The target is a bacterial thiopurine S-methyltransferase.

Target sequence: MQADFWLERWQNQQIGFHQDRVNAHLETYWPSLSVPAGAAVLVPLCGKSRDMLWLAGQGHRVIGVELSPLAAEAFFAENGLSPSVKREGAFEVYRVGEIEIRCGDFFDLSSADLAGVQAVYDRASLVALPSEMRQRYAAHLADLMPVAAQVLLITFDYPQAEMQGPPFAVNEDEVHRLYDARFEVASLVSKDVLAENERFQRAGLTRMSERVFNLRRRAD

Starting binder sequence: MSRRERVMNIFKELASKYQGDSEKLGSALAEVVKSGEASLGDPEAMFFIRAVDPEAYEILKAKVEQ

This is the structural model for those sequences.
């Protein structure tokens, strides 16, 4: 599937540049969403993201979705844990404690897979997808989310002609085009990070901003 | 060795040493946290202990938060 090709390329690049610590925007802005501790949090295209550990530490059940069984296995192995593994519909589901990783295609998720989800942490997910897939992704997410569910969304904004991606540039105008029909969109911050990022400097970018949004699912 | 690796090694060693004894494990982990060698905010270590001995985790949390 075309989606699988782009997702595999993104994951291969991310493995080479894995960070040892929790994303600063997650730490800064997650508390302001006031997501109840008993709520489950969806982390799409999670890879072996350490942010899932942080979210679990905030008292959430965490549902990661990841196409690569190698990435799912690596997450647990790096913590010295052996997950239970069980086929549940279209997914191989890896579970330890409050974290589960559903290994399979995001587009195969149903609302039944996401019982209790009230929030989404979207980092390295939307920006991993080419433009047509971003439209499908946003529509699918909106179909899955209950009213008032919130998304913490992190994107990159840079001149797309200067770098192929992934990560793709997803600016504020596109976030509104993707989400306004089904979500209330609020911009939380835009931070120029080019000076701090040698990878993007070497790619020749003239600017690179990280953008953070809060999306809230509208009543239909 | 990174701080993250040092904390995980300490937690793994103590979990092995006190396997089956949640009170001793929780108390030992609480001393590590009170000393500043680890923190309740260390997500990998806290996930690890919640997964392998939830009772010890609750004891750790209670002793540190007293």
């Amino acid at each position: 599937m075309q989606a699988d090709f782009w997702l595999e390329r993104w994951q291969n690049q991310q493995i080479g540049f894995h960070q040892d610590r929790v994303n600063a925007h997650l730490e800064t802005y997650w508390p302001s969403l006031s997501v109840p501790a008993g709520a489950a949090v969806l982390v799409p295209l999670c890879g072996k993201s350490r942010d899932m550990l942080w979210l679990a530490g905030q008292g959430h059940r965490v549902i990661g979705v990841e196409l690569s069984p190698l990435a799912a296995e690596a997450f647990f192995a790096e913590n010295g844990l052996s997950p239970s593994v069980k086929r549940e519909g279209a997914f191989e589901v890896y579970r330890v404690g409050e974290i589960e990783i559903r290994c399979g295609d995001f587009f195969d998720l149903s609302s039944a897979d996401l019982a209790g989800v009230q929030a989404v942490y979207d980092r390295a997910s939307l920006v991993a997808l080419p433009s047509e897939m971003r439209q499908r992704y946003a529509a699918h997410l909106a179909d899955l989310m209950p009213v008032a569910a919130q998304v913490l969304l992190i994107t990159f904004d840079y001149p797309q002609a200067e770098m192929q991606g992934p990560p793709f540039a997803v600016n504020e105008d596109e976030v509104h085009r993707l989400y306004d029909a089904r979500f209330e969109v609020a911009s939380l911050v835009s931070k120029d990070v080019l000076a701090e990022n040698e990878r993007f400097q070497r790619a020749g970018l003239t600017r690179m901003s990280e953008r953070v949004f809060n999306l809230r699912r509208r009543a239909d | 060795m990174s701080r993250r690796e040092r904390v995980m090694n300490i937690f793994k060693e103590l979990a092995s040493k006190y396997q089956g004894d949640s009170e001793k494990l929780g108390s030992a982990l609480a001393e590590v946290v009170k000393s500043g060698e680890a923190s309740l905010g260390d997500p990998e270590a806290m996930f690890f202990i919640r997964a392998v001995d939830p009772e010890a985790y609750e004891i750790l949390k209670a002793k540190v938060e007293q």

None of these binders has been made or tested, so all structures and binding effects are predictions.

## Design 1

Is the binder with Glu44 to Lys and Arg50 to Asn predicted to bind worse than the parent sequence?

Result: Yes, worse. Both mutations lie in helix 3. Neither version docks reliably, so contacts cannot explain the drop.

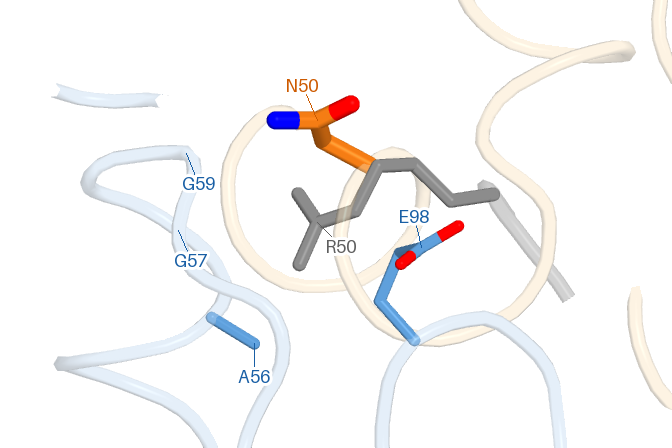
Binder Arg50 to Asn (old side chain gray, new orange), with target Ala56, Gly57, Gly59 and Glu98 in blue. Throughout, dashed lines are the polar contacts of just the one model drawn; the text counts only contacts that most of the models share.

## Design 2

Is predicted complex formation favoured or disfavoured by Pro43 to Lys?

Result: Disfavoured. Helix 3 trades a rigid residue for a flexible, charged one, but the binder's placement remains too uncertain to say why this hurts.

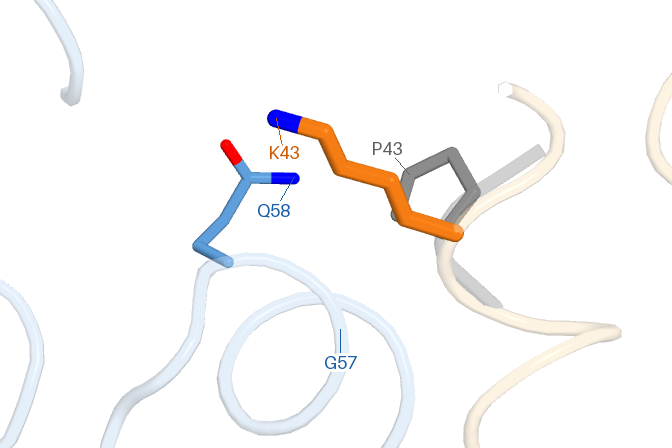
Pro43 to Lys, overlaid on the new pose, with target Gly57 and Gln58.

## Design 3

Do Lys12 to Asn and Arg50 to Val make the modelled binder stickier?

Result: No, less sticky. Helices 1 and 3 each lose a positive charge, with no dependable pose to show which change matters.

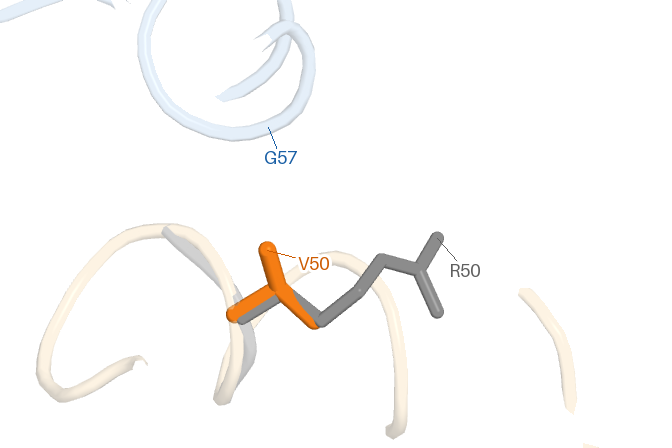
Binder Arg50 to Val, overlaid on the new pose, with target Gly57.

## Design 4

Would you expect Glu44 to Thr to help the binder engage the target?

Result: No, predicted engagement seems unaffected. Docking stays uncertain with or without this negative charge, and the parent sequence stands.

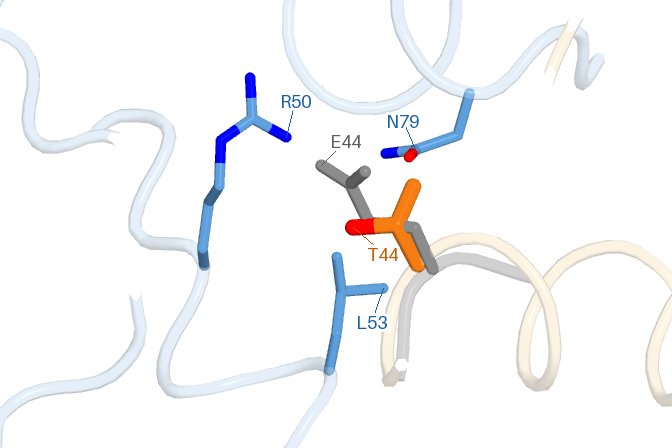
Glu44 to Thr, with target Arg50, Leu53 and Asn79.

## Design 5

Would Arg50 to Asn alone help or hurt the predicted interaction?

Result: Hurt. Replacing the binder's long, charged arginine is costly even without a second mutation, though no reliable contacts reveal why.

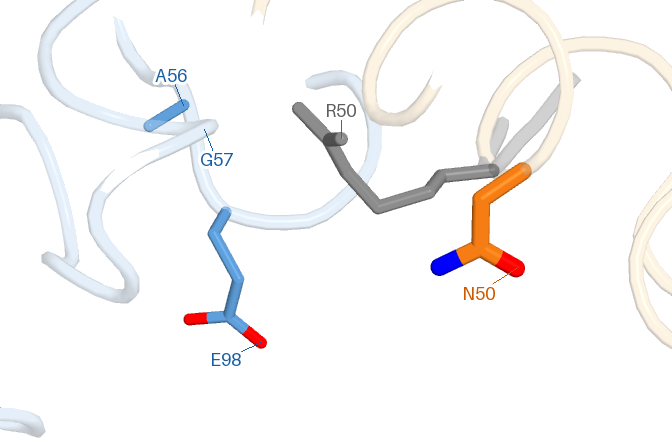
Binder Arg50 to Asn, with target Ala56, Gly57 and Glu98.

## Design 6

Before Phe47 to Tyr and Arg50 to Tyr go on an order sheet, are they expected to hurt binding?

Result: Yes, predicted binding suffers. Two tyrosines on helix 3 leave the pose unresolved, and their effects cannot be separated.

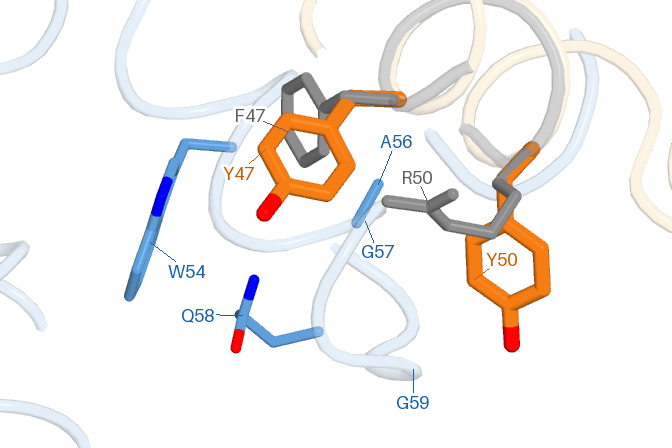
Phe47 to Tyr and Arg50 to Tyr, overlaid on the new pose, with target Trp54 and Ala56 through Gly59.

## Design 7

Is the variant with only Phe47 to Tyr predicted to bind worse than the parent sequence?

Result: Yes, worse. The mutation adds just a hydroxyl to the ring, and the uncertain docking offers no explanation.

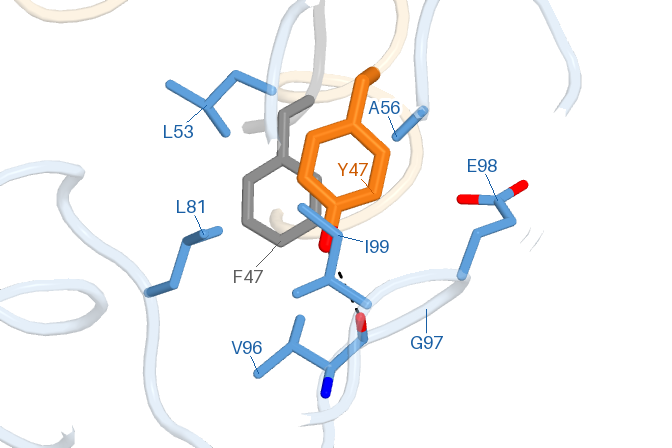
Phe47 to Tyr, with target Leu53, Ala56, Leu81 and Val96 through Ile99.

## Design 8

Is predicted complex formation favoured or disfavoured by Ala51 to Ile?

Result: Neither. Extra hydrophobic bulk on helix 3 does not settle the pose, and the mutation is dropped.

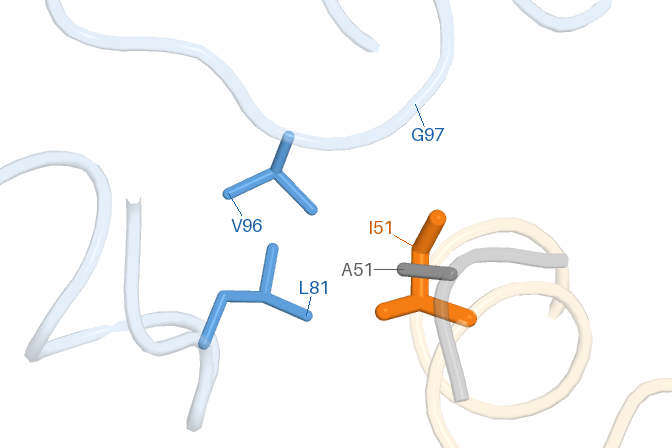
Ala51 to Ile, with target Leu81, Val96 and Gly97.

## Design 9

Does Phe47 to Gly make the modelled binder stickier?

Result: Yes, stickier. A credible pose appears, with Gly47 grazing target Leu53, Ala56, Gly57 and Ile99. Removing the ring may let helix 3 settle against the target in this particular background. This becomes the parent sequence.

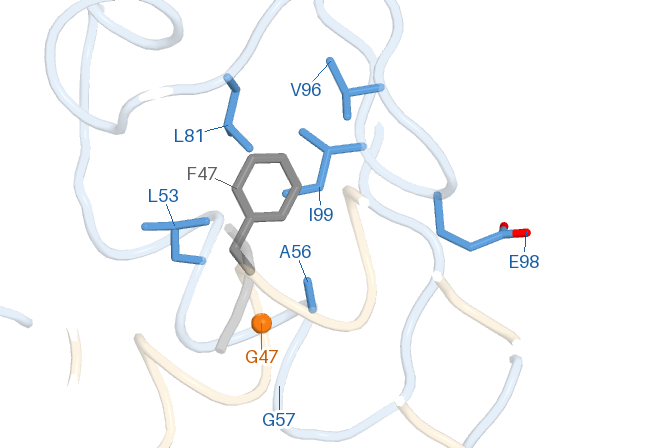
Phe47 to Gly, with target residues including Leu53, Ala56, Gly57 and Ile99.

## Design 10

Would you expect Ile10 to Ala to help the binder engage the target?

Result: Yes, it should help greatly, and it is kept. Neither residue at this helix 1 position holds a target contact, so the effect is probably indirect, perhaps through the binder's own packing.

The pose shifts. Binder Ser16 now rests on target Gly80 and hydrogen-bonds to its backbone, while Gln19 meets target Leu81. Binder Arg4 loses a salt bridge to Glu27, and Pro43 and Glu44 leave target Trp54 and Val22.

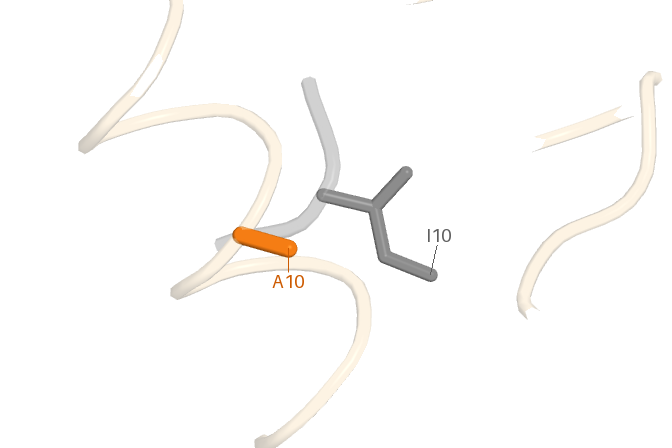
Ile10 to Ala, with no target residue near enough to draw.

## Design 11

Would Pro43 to Lys now help or hurt the predicted interaction?

Result: Help, unlike in Design 2, and it is carried forward. Pro43 has no lasting contact, whereas Lys43 lies against target Trp54 and Gln58, plausibly because its long chain can reach them in this background.

The binder moves again. Its Glu44 regains target Val22, Phe48 meets Leu81, and Arg50 hydrogen-bonds to the Ala56 backbone, while the new Ser16 and Gln19 contacts disappear.

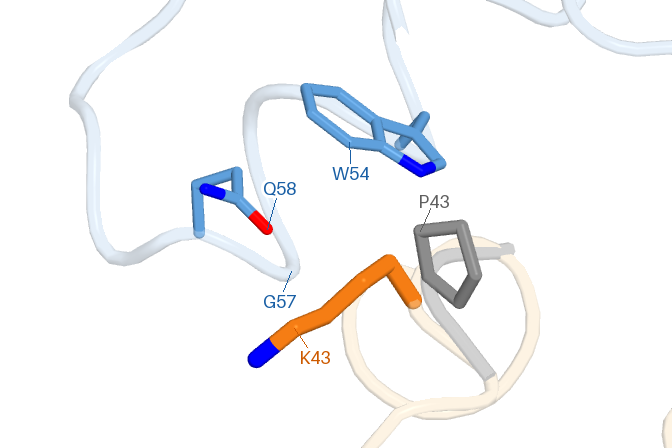
Pro43 to Lys, overlaid on the new pose, with target Trp54, Gly57 and Gln58.

## Design 12

Is Glu5 to Gln expected to hurt binding?

Result: No, it is essentially neutral in the prediction. Neither side chain on helix 1 engages the target consistently, and Glu5 stays.

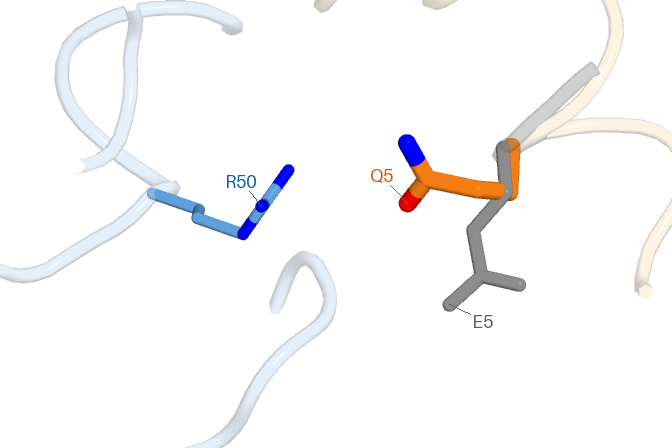
Glu5 to Gln, with target Arg50.

## Design 13

Is the Ser35 to Arg variant predicted to bind worse than the parent sequence?

Result: No, they are comparable. This helix 2 position sits away from the target with either residue, and Ser35 stays.

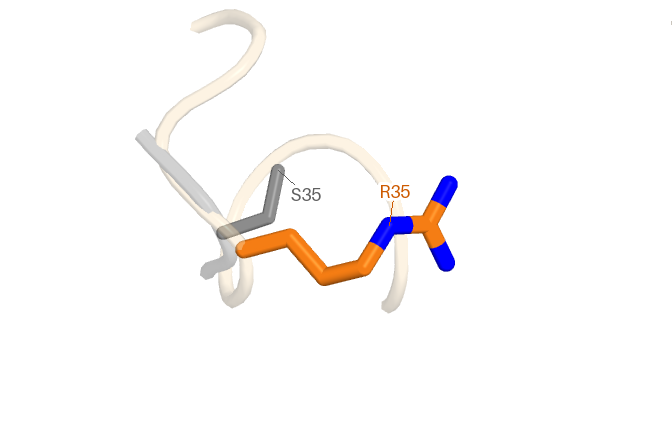
Ser35 to Arg, with no target residue within drawing range.

## Design 14

Is predicted complex formation favoured or disfavoured by Phe48 to Glu with Arg50 to Gln?

Result: Strongly disfavoured. In the parent sequence, Phe48 presses on target Leu81. Binder Arg50 hydrogen-bonds to the backbones of target Ala56, Gly59 and His60 and rests against Gly59 and Glu98. The variant no longer docks reliably. Glutamate suits a hydrophobic patch poorly, and glutamine lacks arginine's reach, so either could be responsible.

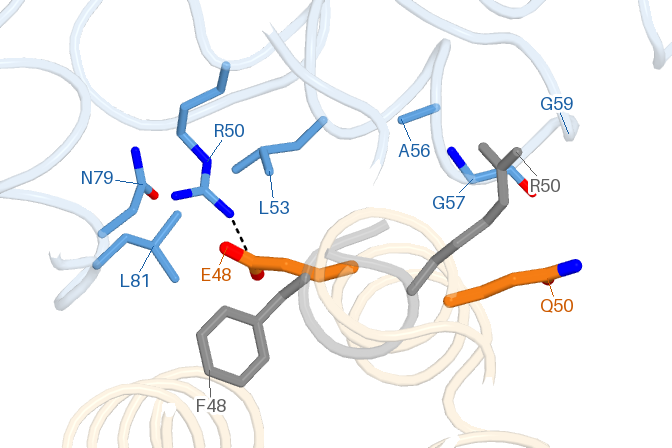
Binder Phe48 to Glu and Arg50 to Gln, with target residues including Leu53, Ala56, Gly59 and Leu81.

## Design 15

Does Lys12 to Tyr make the modelled binder stickier?

Result: No, far less sticky. Lys12 brushes target Glu78, Asn79 and Gly80, while Tyr12 sits against Gly80. Binder Arg4 also ends up near target Arg50, a like charge. That repulsion may contribute, and this polar helix end may prefer a flexible, positive side chain to a ring.

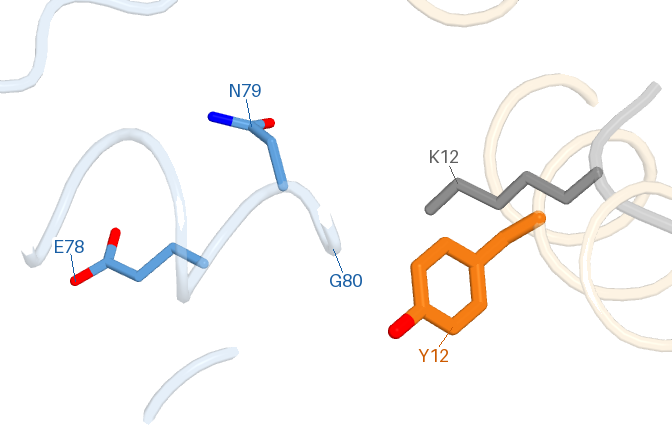
Lys12 to Tyr, with target Glu78, Asn79 and Gly80.

## Design 16

Would you expect Phe48 to Thr with Tyr57 to His to help the binder engage the target?

Result: No, they should hinder engagement badly. Thr48 only skims target Leu53, Asn79 and Leu81, where Phe48 packs against Leu81. In helix 4, His57 loses the tyrosine's faint contact with target Gly57 and Gly59. New contacts from binder Lys43 to Gly57 and Ala51 to Leu81 do not compensate. Lost hydrophobic packing is a plausible cause, but neither mutation is tried alone.

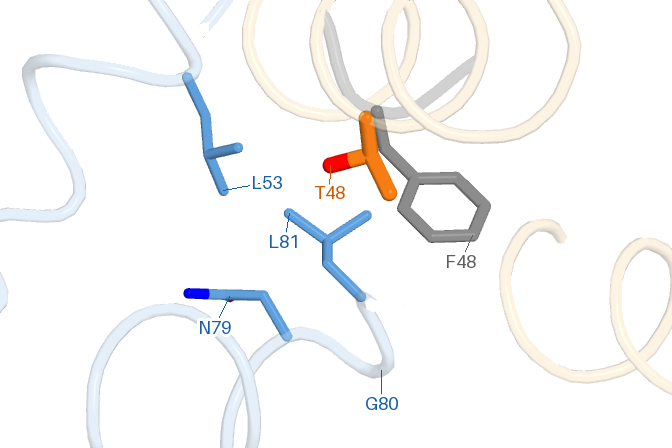
Phe48 to Thr, with target Leu53, Asn79, Gly80 and Leu81.

## Design 17

Would Lys12 to Arg with Gly47 to Tyr help or hurt the predicted interaction?

Result: Help, and both are kept. Arg12 turns lysine's glancing contact into a hydrogen bond with target Asn79, despite nearing the positive target Arg50. Tyr47 lies on target Trp54 and Gly57, a surface suited to a flat ring, where glycine makes only slight contact with that helix.

As the pose shifts, binder Arg4 hydrogen-bonds to the Asp20 backbone and Ser16 recovers its Gly80 contacts. Lys43 leaves target Trp54 and Gln58, and Glu44 leaves Val22. Neither mutation earns sole credit, but the contrast with Design 7 suggests that tyrosine's value depends on its surroundings.

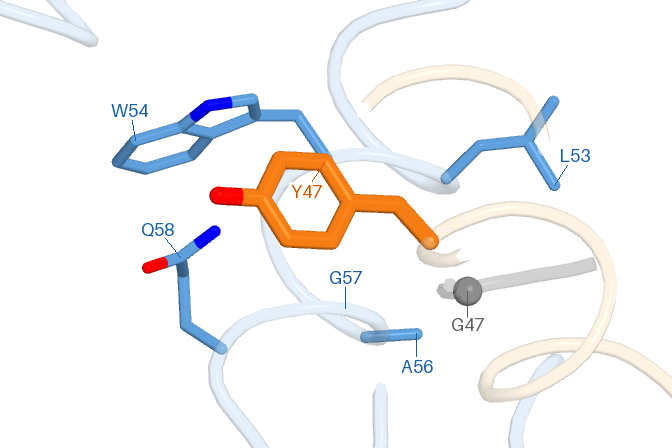
Gly47 to Tyr, with target Leu53, Trp54, Ala56, Gly57 and Gln58.

## Design 18

Is Ala15 to Leu expected to hurt binding?

Result: Yes, predicted binding suffers greatly. Leu15 packs against target Leu81, which alanine just grazes, and binder Ala51 gains contact with Ala56. However, the hydrogen bonds from binder Arg4 to Asp20, Arg12 to Asn79 and Ser16 to Gly80 all vanish. The larger side chain probably props helix 1 away from its partners.

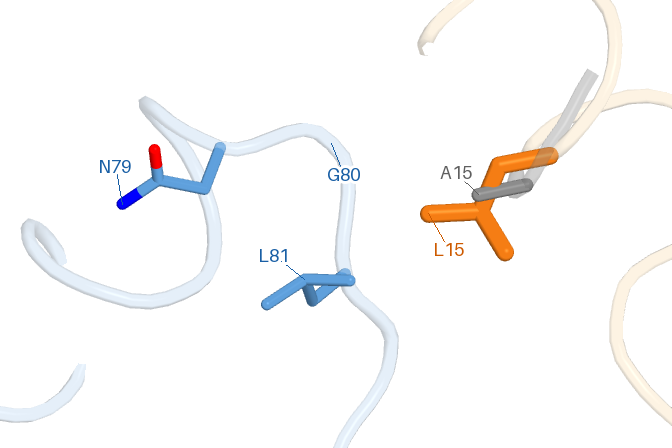
Ala15 to Leu, with target Asn79, Gly80 and Leu81.

## What this target wants

The best binder is Design 17, predicted to bind far better than the start, with a confidently modelled interface. Its net mutations are Ile10 to Ala, Lys12 to Arg, Pro43 to Lys and Phe47 to Tyr.

Final sequence: MSRRERVMNAFRELASKYQGDSEKLGSALAEVVKSGEASLGDKEAMYFIRAVDPEAYEILKAKVEQ

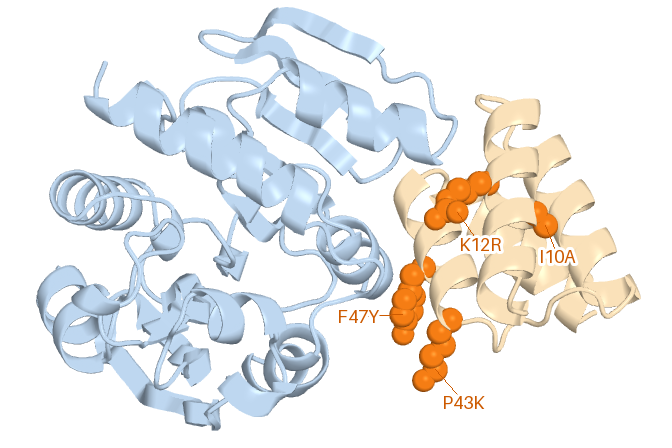
The final complex, target pale blue and binder pale orange, with mutated side chains as orange spheres.

The predictions favour hydrophobic packing from helix 3. Binder Phe48 covers target Leu53 and Leu81, Ala51 meets Leu53 and Ile99, Val52 meets Leu81 and Val96, and Tyr47 lies on Trp54. Alongside these, binder Arg50 hydrogen-bonds to the target's Gly57 backbone, and Glu44 forms a salt bridge with target Arg50.

Along helix 1 and the following loop, they favour hydrogen-bonding side chains: binder Arg4 to target Asp20 (also a salt bridge), Arg12 to Asn79, Ser16 to Gly80 and Gln19 to Ser82. Small alanines suit binder positions 10 and 15.

They argue against tyrosine at binder position 12 and extra bulk at 15. Every design replacing binder Arg50 or Phe48 also fares worse, although Phe48 is never changed alone. Positions 43 and 47 depend on context, so a mutation that fails there in one parent sequence can deserve another try in a later one.